Antibody substitutions against a DUF4488 domain-containing protein

The target is a DUF4488 domain-containing protein from Flavobacterium: MNFTKNIFIGILFLYITTMSSQTTTSYLETNIQQHIVNKYWSNEAGTTGKVVLYFGQNQLSTYINQKKFGSGNYYFTNISCNDSSSIFDNSKIGNSSSGNYIKTDRYCYLIEISTNLQQIRMKKSYDNKWQTFYLLNNPNLPN

The starting antibody Fv, numbered sequentially along each chain, is: VH: QVQLQESGAELVRPGASVKLSCKASGYTLTDYITNWVKQRPGQGLEWIGNIFLLLDKINYNQKFKDKATLTVDKSSNTAYIQLSSPTSEDSAVYYCTRSLRDDNYWGQGTTLTVSA VL: DIQLTQSPALMSASPGEKVTMTCSASSSVDDLYWYQQKPRSSPKPWIYLASKLYSGVPARFSGSGSGTSYSLTISSMEAEDAATYYCQQENIFRTTFGGGTKLELK

The two are predicted to dock like this:
């Protein structure tokens, strides 16, 4: 009497298959900077990674292997930096502008945040390779 | 133990491209910043550039932008500097370093001589 | 990039003398390093964060300064201290060296 068991196994397999298809990360492109600034972002999930970024009011700080590497001026902008002649605009420092690009002294990054606000991803505007950083709560990092 | 082992002395003719190596041991090279530094005989230290692949960063001193190309071979844990179209001005000792605060390691230097 | 100017370019000192050399920056720096270099040798890390000695550096050495003005001091010159000293700054992926101060034994 194994006929009913085969039907049950088939139903369970279908249920498992449909559940696995729901694991995707969605990203926001608008109104993102308030969720990114004044927070630490680790290159490793759930821990203080080898790289940690801190988006301050005026400066982006980088920590490498839990040591402060340095800080540089930055701002958010909605202007694409595909233009190799892009000039750093000192008047935009302090997050007085908005957008989903980060402009530093030499580089422009597209930046997006996940809908659960736990991950950001960044890439150079001319590149197809994203780098993901994870929200890090109150790390004990040296100043 | 952290060590940076540079390639041996090189003698090249002008215009013949040259590639100098820096093999790291005791750590994964791509997880750290590697700098390259030039010192001509009797002269000071000049920063050429650095490479940090964990953040996909390669930076050059503007003076060396068209002269030097920095790369890393992950499989051999080796950093490289390639010098294009060498001239007598490129005759120098070339150092690779891993420096951040209290972690500061230098290779022994590679002497490059560009013959006349 | 930040320019570093070391002074003096050349100096001499007798054993026991206090030695002070300076490193001036064109704008404020966060990290300042000092290196000692002797002929035919690679530079040796000497001081980091303006004032912290690397392991093995003699206690007669000290560093000080902040902002744009930095110094290296030897409280009492010894013969082995004859070398060239370089300052270095790091400003997030941008590094600059000073021109060096050559210290000779008088």
């Amino acid at each position: 009497m194994n006929f009913t068991k085969n039907i049950f196994i088939g139903i369970l397999f279908l249920y498992i298959t449909t559940m696995s298809s729901q694991t995707t990360t969605s990203y926001l492109e608008t109104n993102i900077q308030q969720h990114i600034v004044n927070k630490y972002w680790s290159n490793e999930a759930g821990t203080t990674g080898k790289v940690v970024l801190y988006f301050g009011q005026n400066q982006l700080s980088t920590y490498i292997n839990q040591k402060k590497f340095g800080s540089g001026n930055y701002y958010f902008t909605n202007i694409s930096c595909n233009d190799s002649s892009s000039i750093f605009d000192n008047s935009k420092i302090g997050n007085s502008s908005s957008g989903n690009y980060i402009k530093t002294d030499r580089y422009c990054y597209l930046i997006e945040i996940s809908t659960n606000l736990q991950q950001i991803r960044m890439k150079k505007s001319y590149d197809n390779k994203w780098q993901t950083f994870y929200l890090l709560n109150n790390p004990n990092l040296p100043n | 133990q952290v060590q940076l082992q540079e390639s041996g002395a090189e003698l090249v003719r002008p215009g013949a491209s040259v590639k100098l190596s820096c093999k790291a041991s005791g750590y994964t090279l791509t997880d750290y910043i590697t700098n390259w530094v030039k010192q001509r005989p009797g002269q000071g230290l000049e920063w050429i550039g650095n490479i940090f692949l964990l953040l996909d960063k390669i930076n050059y001193n503007q003076k060396f932008k068209d002269k030097a190309t920095l790369t890393v071979d992950k499989s051999s844990n080796t950093a490289y500097i390639q010098l294009s179209s060498p001239t007598s001005e490129d005759s120098a000792v070339y150092y690779c370093t891993r420096s951040l605060r209290d972690d500061n390691y230098w290779g022994q230097g590679t002497t490059l001589t560009v013959s006349a | 990039d930040i320019q570093l100017t070391q002074s003096p370019a050349l100096m001499s000192a007798s054993p026991g003398e206090k030695v002070t050399m300076t490193c001036s920056a064109s704008s404020s720096v966060d990290d300042l390093y000092w290196y000692q270099q002797k002929p035919r040798s690679s530079p040796k890390p000497w001081i980091y964060l303006a004032s912290k000695l690397y392991s093995g550096v003699p206690a007669r050495f000290s560093g000080s300064g902040s902002g744009t003005s930095y110094s290296l001091t030897i409280s009492s010159m010894e013969a082995e201290d004859a070398a060239t000293y370089y300052c270095q700054q790091e400003n997030i992926f941008r590094t600059t060296f000073g021109g060096g101060t050559k210290l000779e034994l008088k």

Every structure and binding outcome here comes from computational prediction, and none has been measured.

1. Does light-chain F93M compromise predicted binding relative to the starting design? Yes, severely. In CDR-L3, F93 rests against target F69, whereas the methionine variant finds no reliable binding position. A flexible chain may be a poor replacement for a rigid ring here. The starting design remains the parent, the one that new substitutions build on.

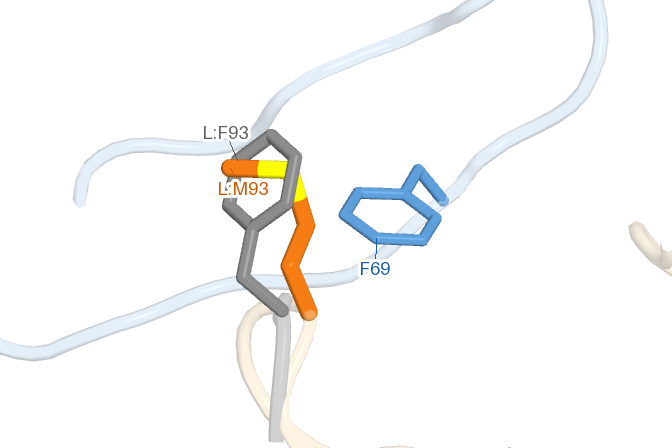
Light-chain F93M is overlaid on the parent's pose near target F69, with the old side chain gray, the new one orange and the target blue. In every panel, a dashed line is a polar contact in that particular model; a bond that most other predictions lack is treated as absent in the text.

2. Would heavy-chain R101E with light-chain F93E hurt the antibody's grip? No, the predicted grip improves, and this candidate becomes the parent. In heavy-chain CDR-H3, R101 hydrogen-bonds to the backbone of target K68, while E101 only grazes target K67 and K68. Light-chain E93 trades target F69 for a loop, hydrogen-bonding to target T104 and the backbone of D105 and R106, and lying against R106 and Y107. The pose shifts, adding hydrogen bonds from heavy-chain Y32 to target N65 and from the heavy-chain Y60 backbone to target R106. Both glutamates plausibly suit their basic surroundings, despite the nearby acidic target D105, but their contributions cannot be separated.

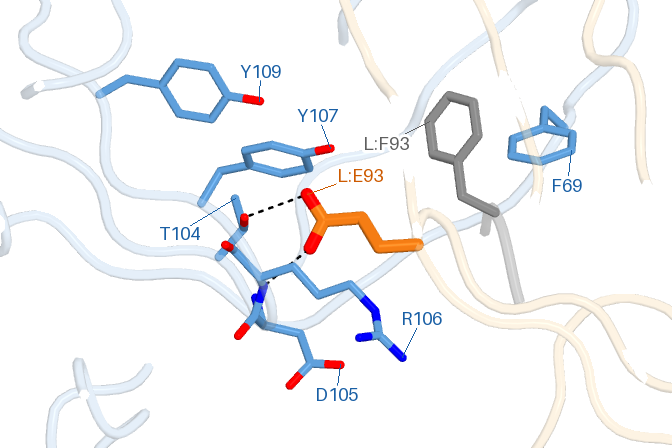
Light-chain F93E is shown with target F69, T104, D105, R106, Y107 and Y109.

3. Does the candidate with heavy-chain L100N and light-chain N91S bind less well than the parent? No, it is predicted to bind better, and both substitutions carry forward. Heavy-chain L100 sits against target I64, K67 and F69. Asparagine keeps the K67 and F69 contacts, and its amide hydrogen-bonds to the I64 backbone. Light-chain 91 stays peripheral, brushing target F69 instead of S71 and G72. Light-chain D30 gains a salt bridge to target K68, while heavy-chain Y32 loses its hydrogen bond to target N65. The amide's new bond is an appealing explanation, though neither substitution is tested alone.

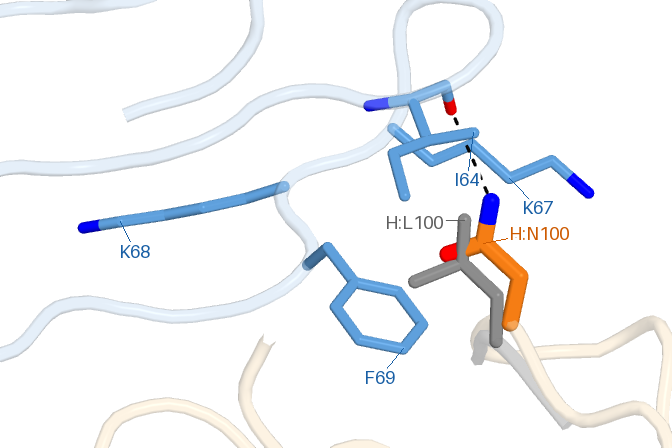
Heavy-chain L100N is shown with target I64, K67, K68 and F69.

4. Does heavy-chain I58V do anything to binding at all? Not really: the prediction is about level, and the parent stays. This CDR-H2 isoleucine only skims target Y107 and K124, and valine makes no consistent contact, so the missing methyl group probably contributes little.

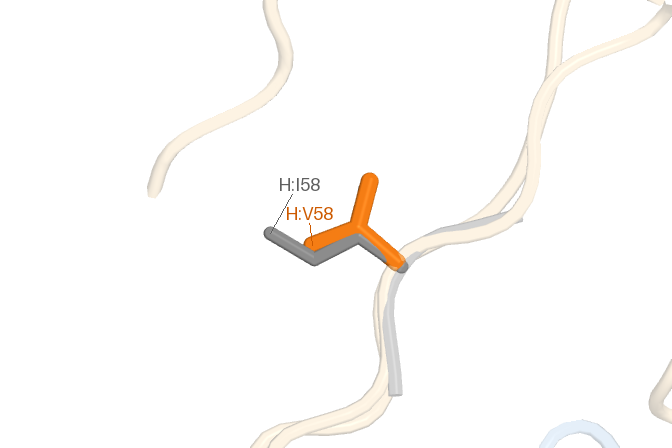
Heavy-chain I58V is shown with the parent overlaid on the new pose and no target residue close enough to draw.

5. Would heavy-chain E101I with light-chain S91A disrupt binding? Yes, predicted binding suffers badly, and the pair is dropped. In the parent, heavy-chain E101 now lies against target K67, and light-chain S91 brushes target F69. Both replacements remove polar groups, but with no dependable pose, this candidate cannot tell us which matters.

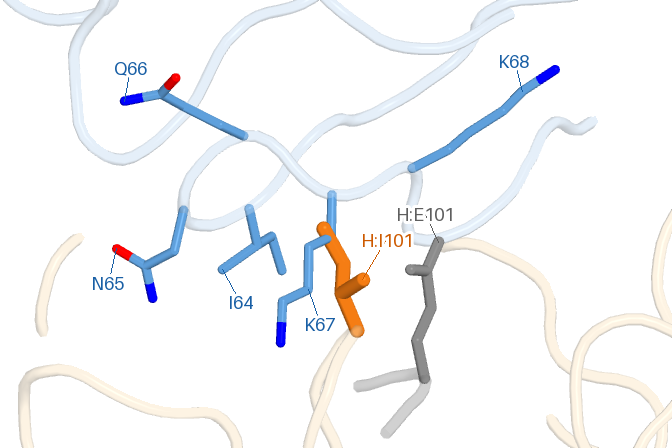
Heavy-chain E101I is overlaid on the parent's pose beside target I64 through K68.

6. Does heavy-chain N100Y improve binding? No, the prediction is far worse, with no convincing complex, so asparagine stays. Tyrosine gives up the amide that bonds to the target I64 backbone. Since leucine also fits here in earlier designs, the likelier trouble is a large ring crowding target K67 and F69.

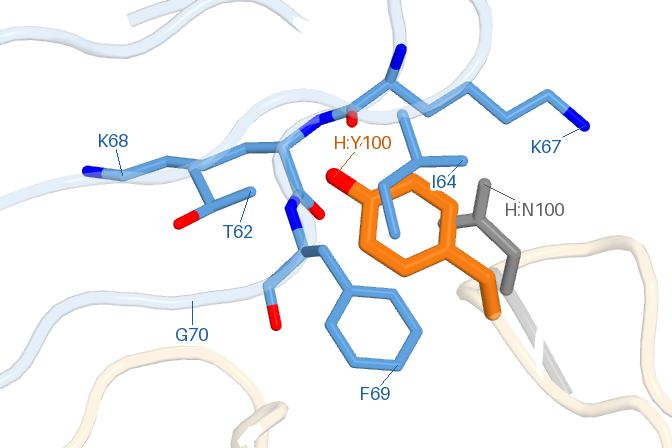
Heavy-chain N100Y is overlaid on the parent's pose among target T62, I64 and K67 through G70.

7. Does light-chain E93Y compromise binding relative to the parent? Yes, it is predicted to fare much worse and is discarded. The parent's glutamate hydrogen-bonds to target T104 and Y109 and nestles against R106 and Y107, while the tyrosine variant has no trustworthy pose. Phenylalanine is tolerated in the starting arrangement, but the shifted one seems to depend on a carboxylate at this loop.

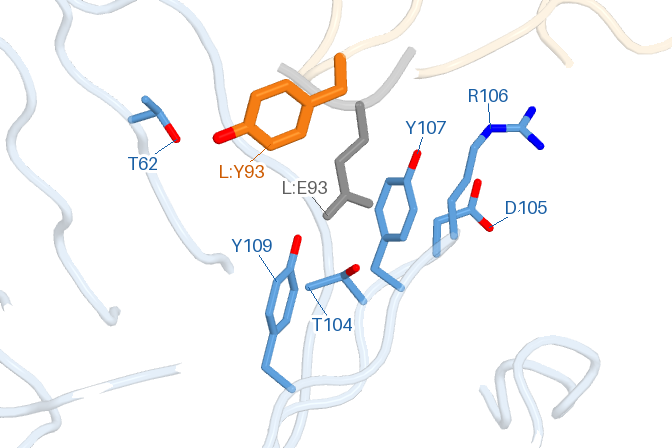
Light-chain E93Y is shown with target T62, T104 through Y107, and Y109.

8. Would heavy-chain E101F hurt the grip? Yes, it weakens sharply in the model, and the parent stands. Glutamate lies along target K67, whereas phenylalanine leaves the antibody's placement uncertain. A nonpolar ring presumably suits this lysine-rich edge poorly.

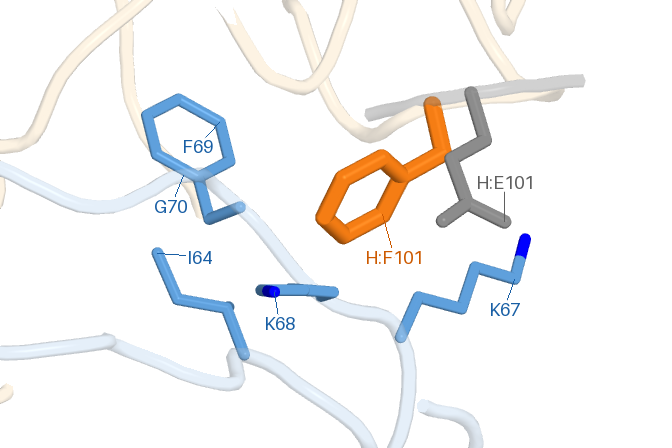
Heavy-chain E101F is overlaid on the parent's pose near target I64 and K67 through G70.

9. Does heavy-chain L55W/S99Y bind less well than the parent? Yes, far less well by prediction, and neither substitution is kept. L55 in CDR-H2 makes a hydrophobic contact with target V51, and S99 in CDR-H3 just reaches target F69. Either large ring could crowd the interface, but there is no credible pose to check.

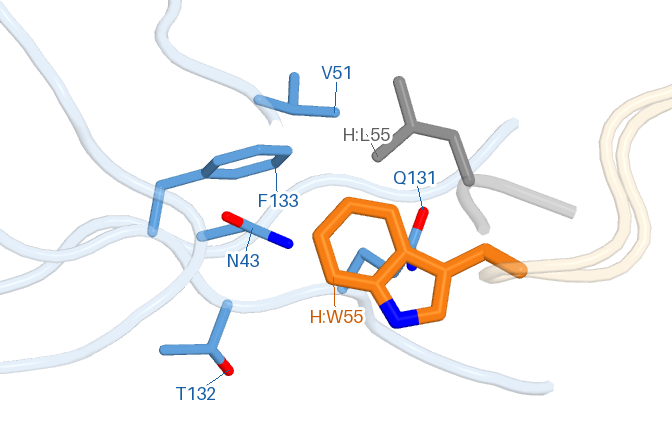
Heavy-chain L55W is overlaid on the parent's pose near target N43, V51 and Q131 through F133.

10. Does heavy-chain E101I alone do anything to binding? Yes, predicted binding falls steeply, and glutamate stays. The contact with target K67 gives way to an unresolved pose, so this substitution is enough to account for candidate 5 without light-chain S91A. Isoleucine and phenylalanine together suggest that the position needs polarity.

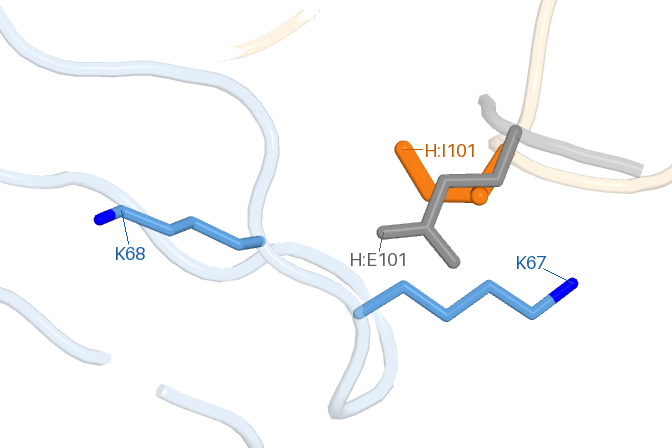
Heavy-chain E101I is overlaid on the parent's pose beside target K67 and K68.

11. Would heavy-chain L55Y/N100L disrupt binding? Yes, the predicted loss is large, and the parent is unchanged. Tyrosine replaces the leucine against target V51, and restoring heavy-chain L100 removes the bond to the target I64 backbone. No reliable complex emerges. Earlier designs dock with L100, which casts suspicion on the tyrosine without isolating it.

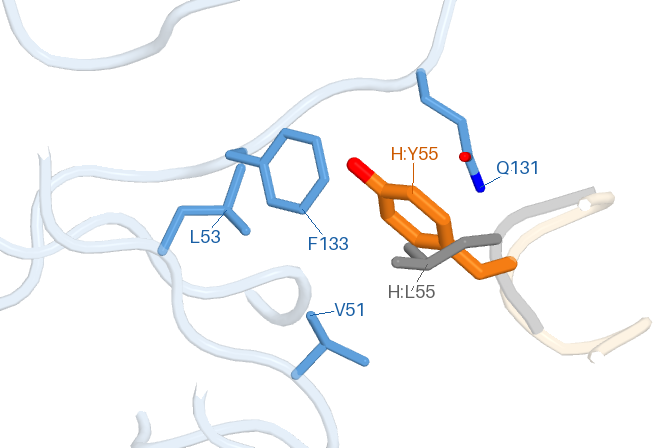
Heavy-chain L55Y is overlaid on the parent's pose near target V51, L53, Q131 and F133.

12. Does heavy-chain I33V improve binding? Yes, the prediction improves, making this the new parent. In CDR-H1, isoleucine touches target I64 and F69, while valine keeps only F69. Heavy-chain Y32 recovers its hydrogen bond to target N65, but light-chain E93 loses its bond to target Y109, and heavy-chain D56 approaches the like-charged target D127. These mixed changes do not clearly explain the gain; perhaps the smaller side chain lets the loop settle better.

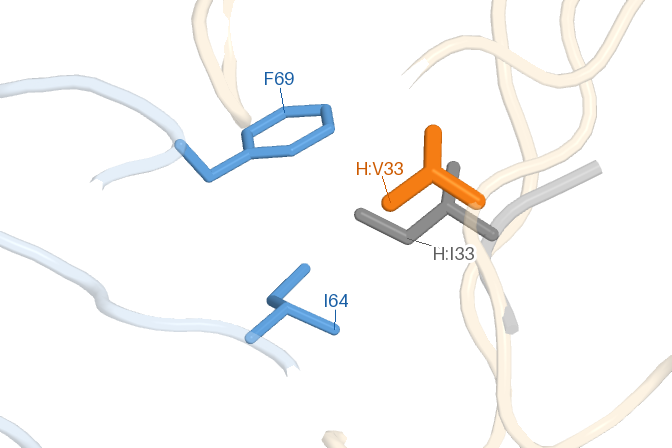
Heavy-chain I33V is shown with target I64 and F69.

13. Does heavy-chain E101Q compromise binding relative to the parent? No, the two are predicted to be about equal, and glutamate is retained. Glutamine still lies against target K67 and adds a hydrogen bond to the K68 backbone. The heavy-chain N100 backbone also bonds to target K67, while light-chain R94 nears the like-charged target R106. A negative charge therefore seems dispensable at heavy-chain 101 if length and polarity remain.

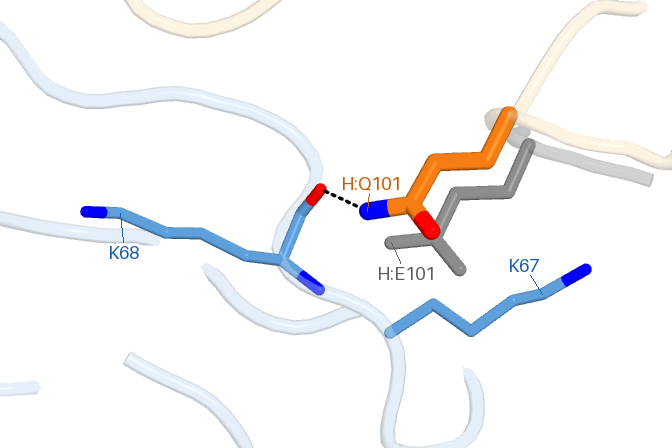
Heavy-chain E101Q is shown with target K67 and K68.

14. Would heavy-chain D31K with light-chain E93S hurt the grip? Yes, it is predicted to be far weaker, with no settled pose, and both are rejected. Heavy-chain D31 forms a salt bridge with target K50, which lysine would turn into repulsion. At light-chain 93, serine is probably too short to reproduce glutamate's hydrogen bonds to target T104 through R106. Either could be responsible.

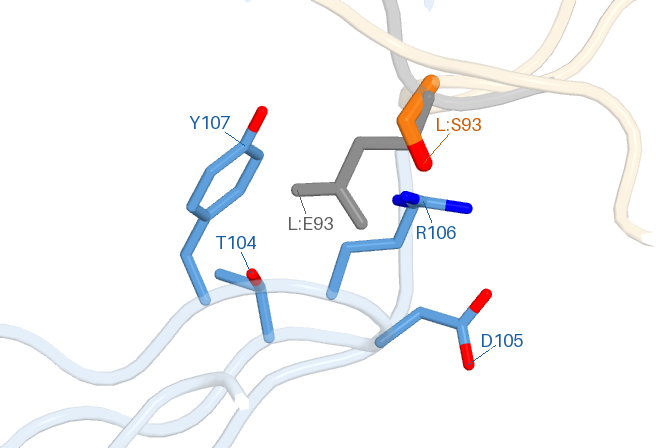
Light-chain E93S is overlaid on the parent's pose beside target T104 through Y107.

15. Does heavy-chain L55T/S99W bind less well than the parent? Yes, much less well in the model, so the parent stays. Heavy-chain L55 rests on target V51 and F133, while T55 offers only a backbone hydrogen bond to target Q131. Neighboring heavy-chain L54 loses both V51 and Q131, and heavy-chain Y32 loses its bond to target N65. Heavy-chain W99 presses on target F69, which serine only brushes, and the light chain gains bonds to target D105 and Y109. These gains apparently cannot repay the lost hydrophobic packing, though the blame cannot be assigned to one substitution.

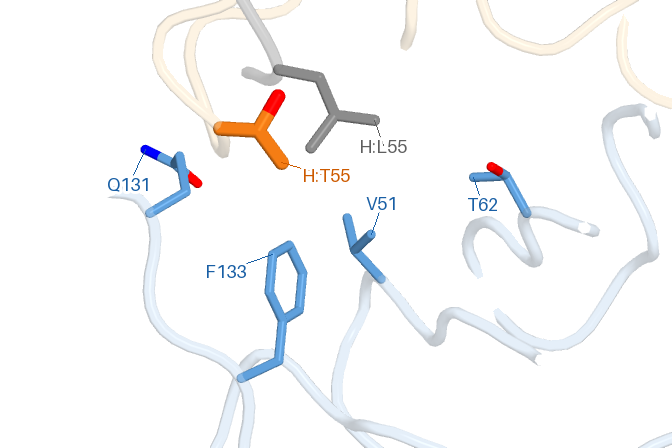
Heavy-chain L55T is shown with target V51, T62, Q131 and F133.

16. Does heavy-chain L55F/N59R do anything to binding? Yes, it greatly weakens predicted binding and is set aside. The antibody docks differently, with heavy-chain F55 against target L12, Y15, K50, V51 and I64, and no longer F133. Heavy-chain N59 hydrogen-bonds to target R106 and Y107, but R59 instead bonds to the target L14 backbone and leans on Y15. Repulsion from target R106 or the extra bulk of phenylalanine may disfavor the parent's pose.

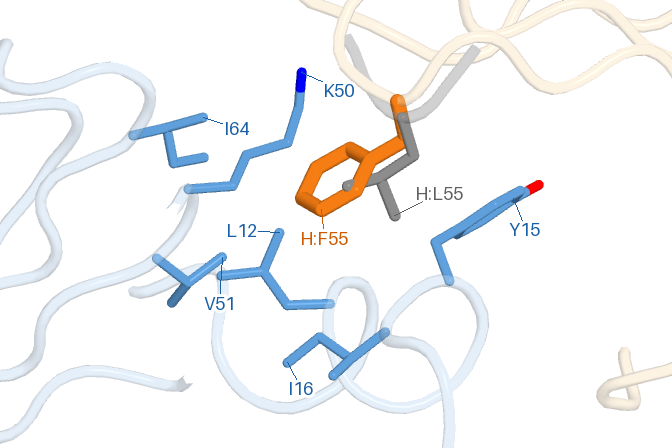
Heavy-chain L55F is shown with the parent overlaid on the new pose, among target L12, Y15, I16, K50, V51 and I64.

17. Would heavy-chain E101D disrupt binding? Yes, the prediction is worse, and glutamate remains. Aspartate keeps the charge but only grazes target K67 and K68, where glutamate lies against K67. Heavy-chain L55 also loses target F133 and takes over the backbone bond to target Q131 from heavy-chain L54. Since glutamine holds level, reach appears to matter more than negative charge.

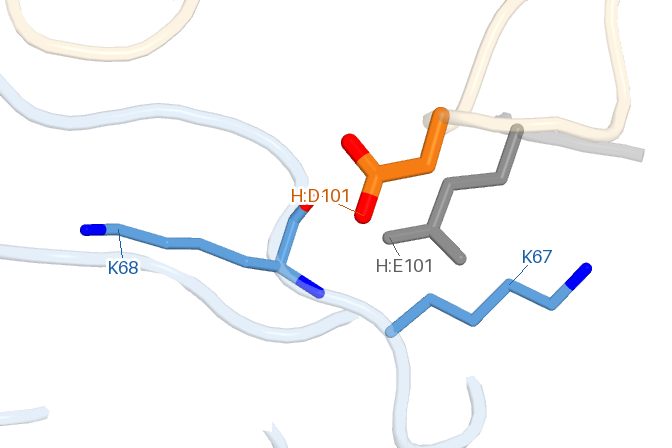
Heavy-chain E101D is shown with target K67 and K68.

The best design is candidate 12, which carries heavy-chain I33V/L100N/R101E and light-chain N91S/F93E. It has a confidently modelled interface and is predicted to bind far better than the start.

Its sequence is: VH: QVQLQESGAELVRPGASVKLSCKASGYTLTDYVTNWVKQRPGQGLEWIGNIFLLLDKINYNQKFKDKATLTVDKSSNTAYIQLSSPTSEDSAVYYCTRSNEDDNYWGQGTTLTVSA VL: DIQLTQSPALMSASPGEKVTMTCSASSSVDDLYWYQQKPRSSPKPWIYLASKLYSGVPARFSGSGSGTSYSLTISSMEAEDAATYYCQQESIERTTFGGGTKLELK

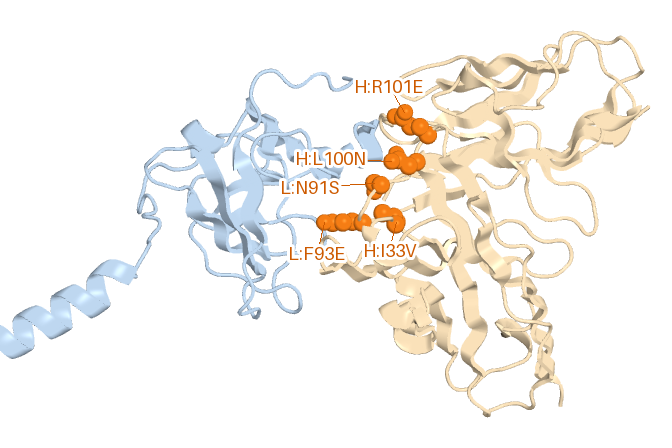
The final complex is shown with the target pale blue, the antibody pale orange and the side chains that differ from the start as orange spheres.

What does this target want from a binder? The predictions favor moderately sized hydrophobic side chains on its nonpolar surface: heavy-chain F52, L54 and L55 around target V51, I64 and F133, and heavy-chain V33 and light-chain I92 on target F69. They favor acids facing its lysines, with heavy-chain D31 at target K50, heavy-chain D102 and D103 at K67, heavy-chain D56 at K124 and light-chain D30 at K68, although these pairings are not tested singly.

Beside target I64 and K67, they favor a compact asparagine at heavy-chain 100 and a long polar residue, glutamate or glutamine, at 101. The target loop from T104 to Y107 is best met by hydrogen-bonding partners, light-chain E93 and heavy-chain N59.

They disfavor hydrophobic or shortened side chains at heavy-chain 101, tyrosine at heavy-chain 100 and giving up the glutamate at light-chain 93. Replacing heavy-chain L55, enlarging heavy-chain S99 or putting a positive charge at heavy-chain 31 or 59 also looks risky, though each appears only alongside another substitution.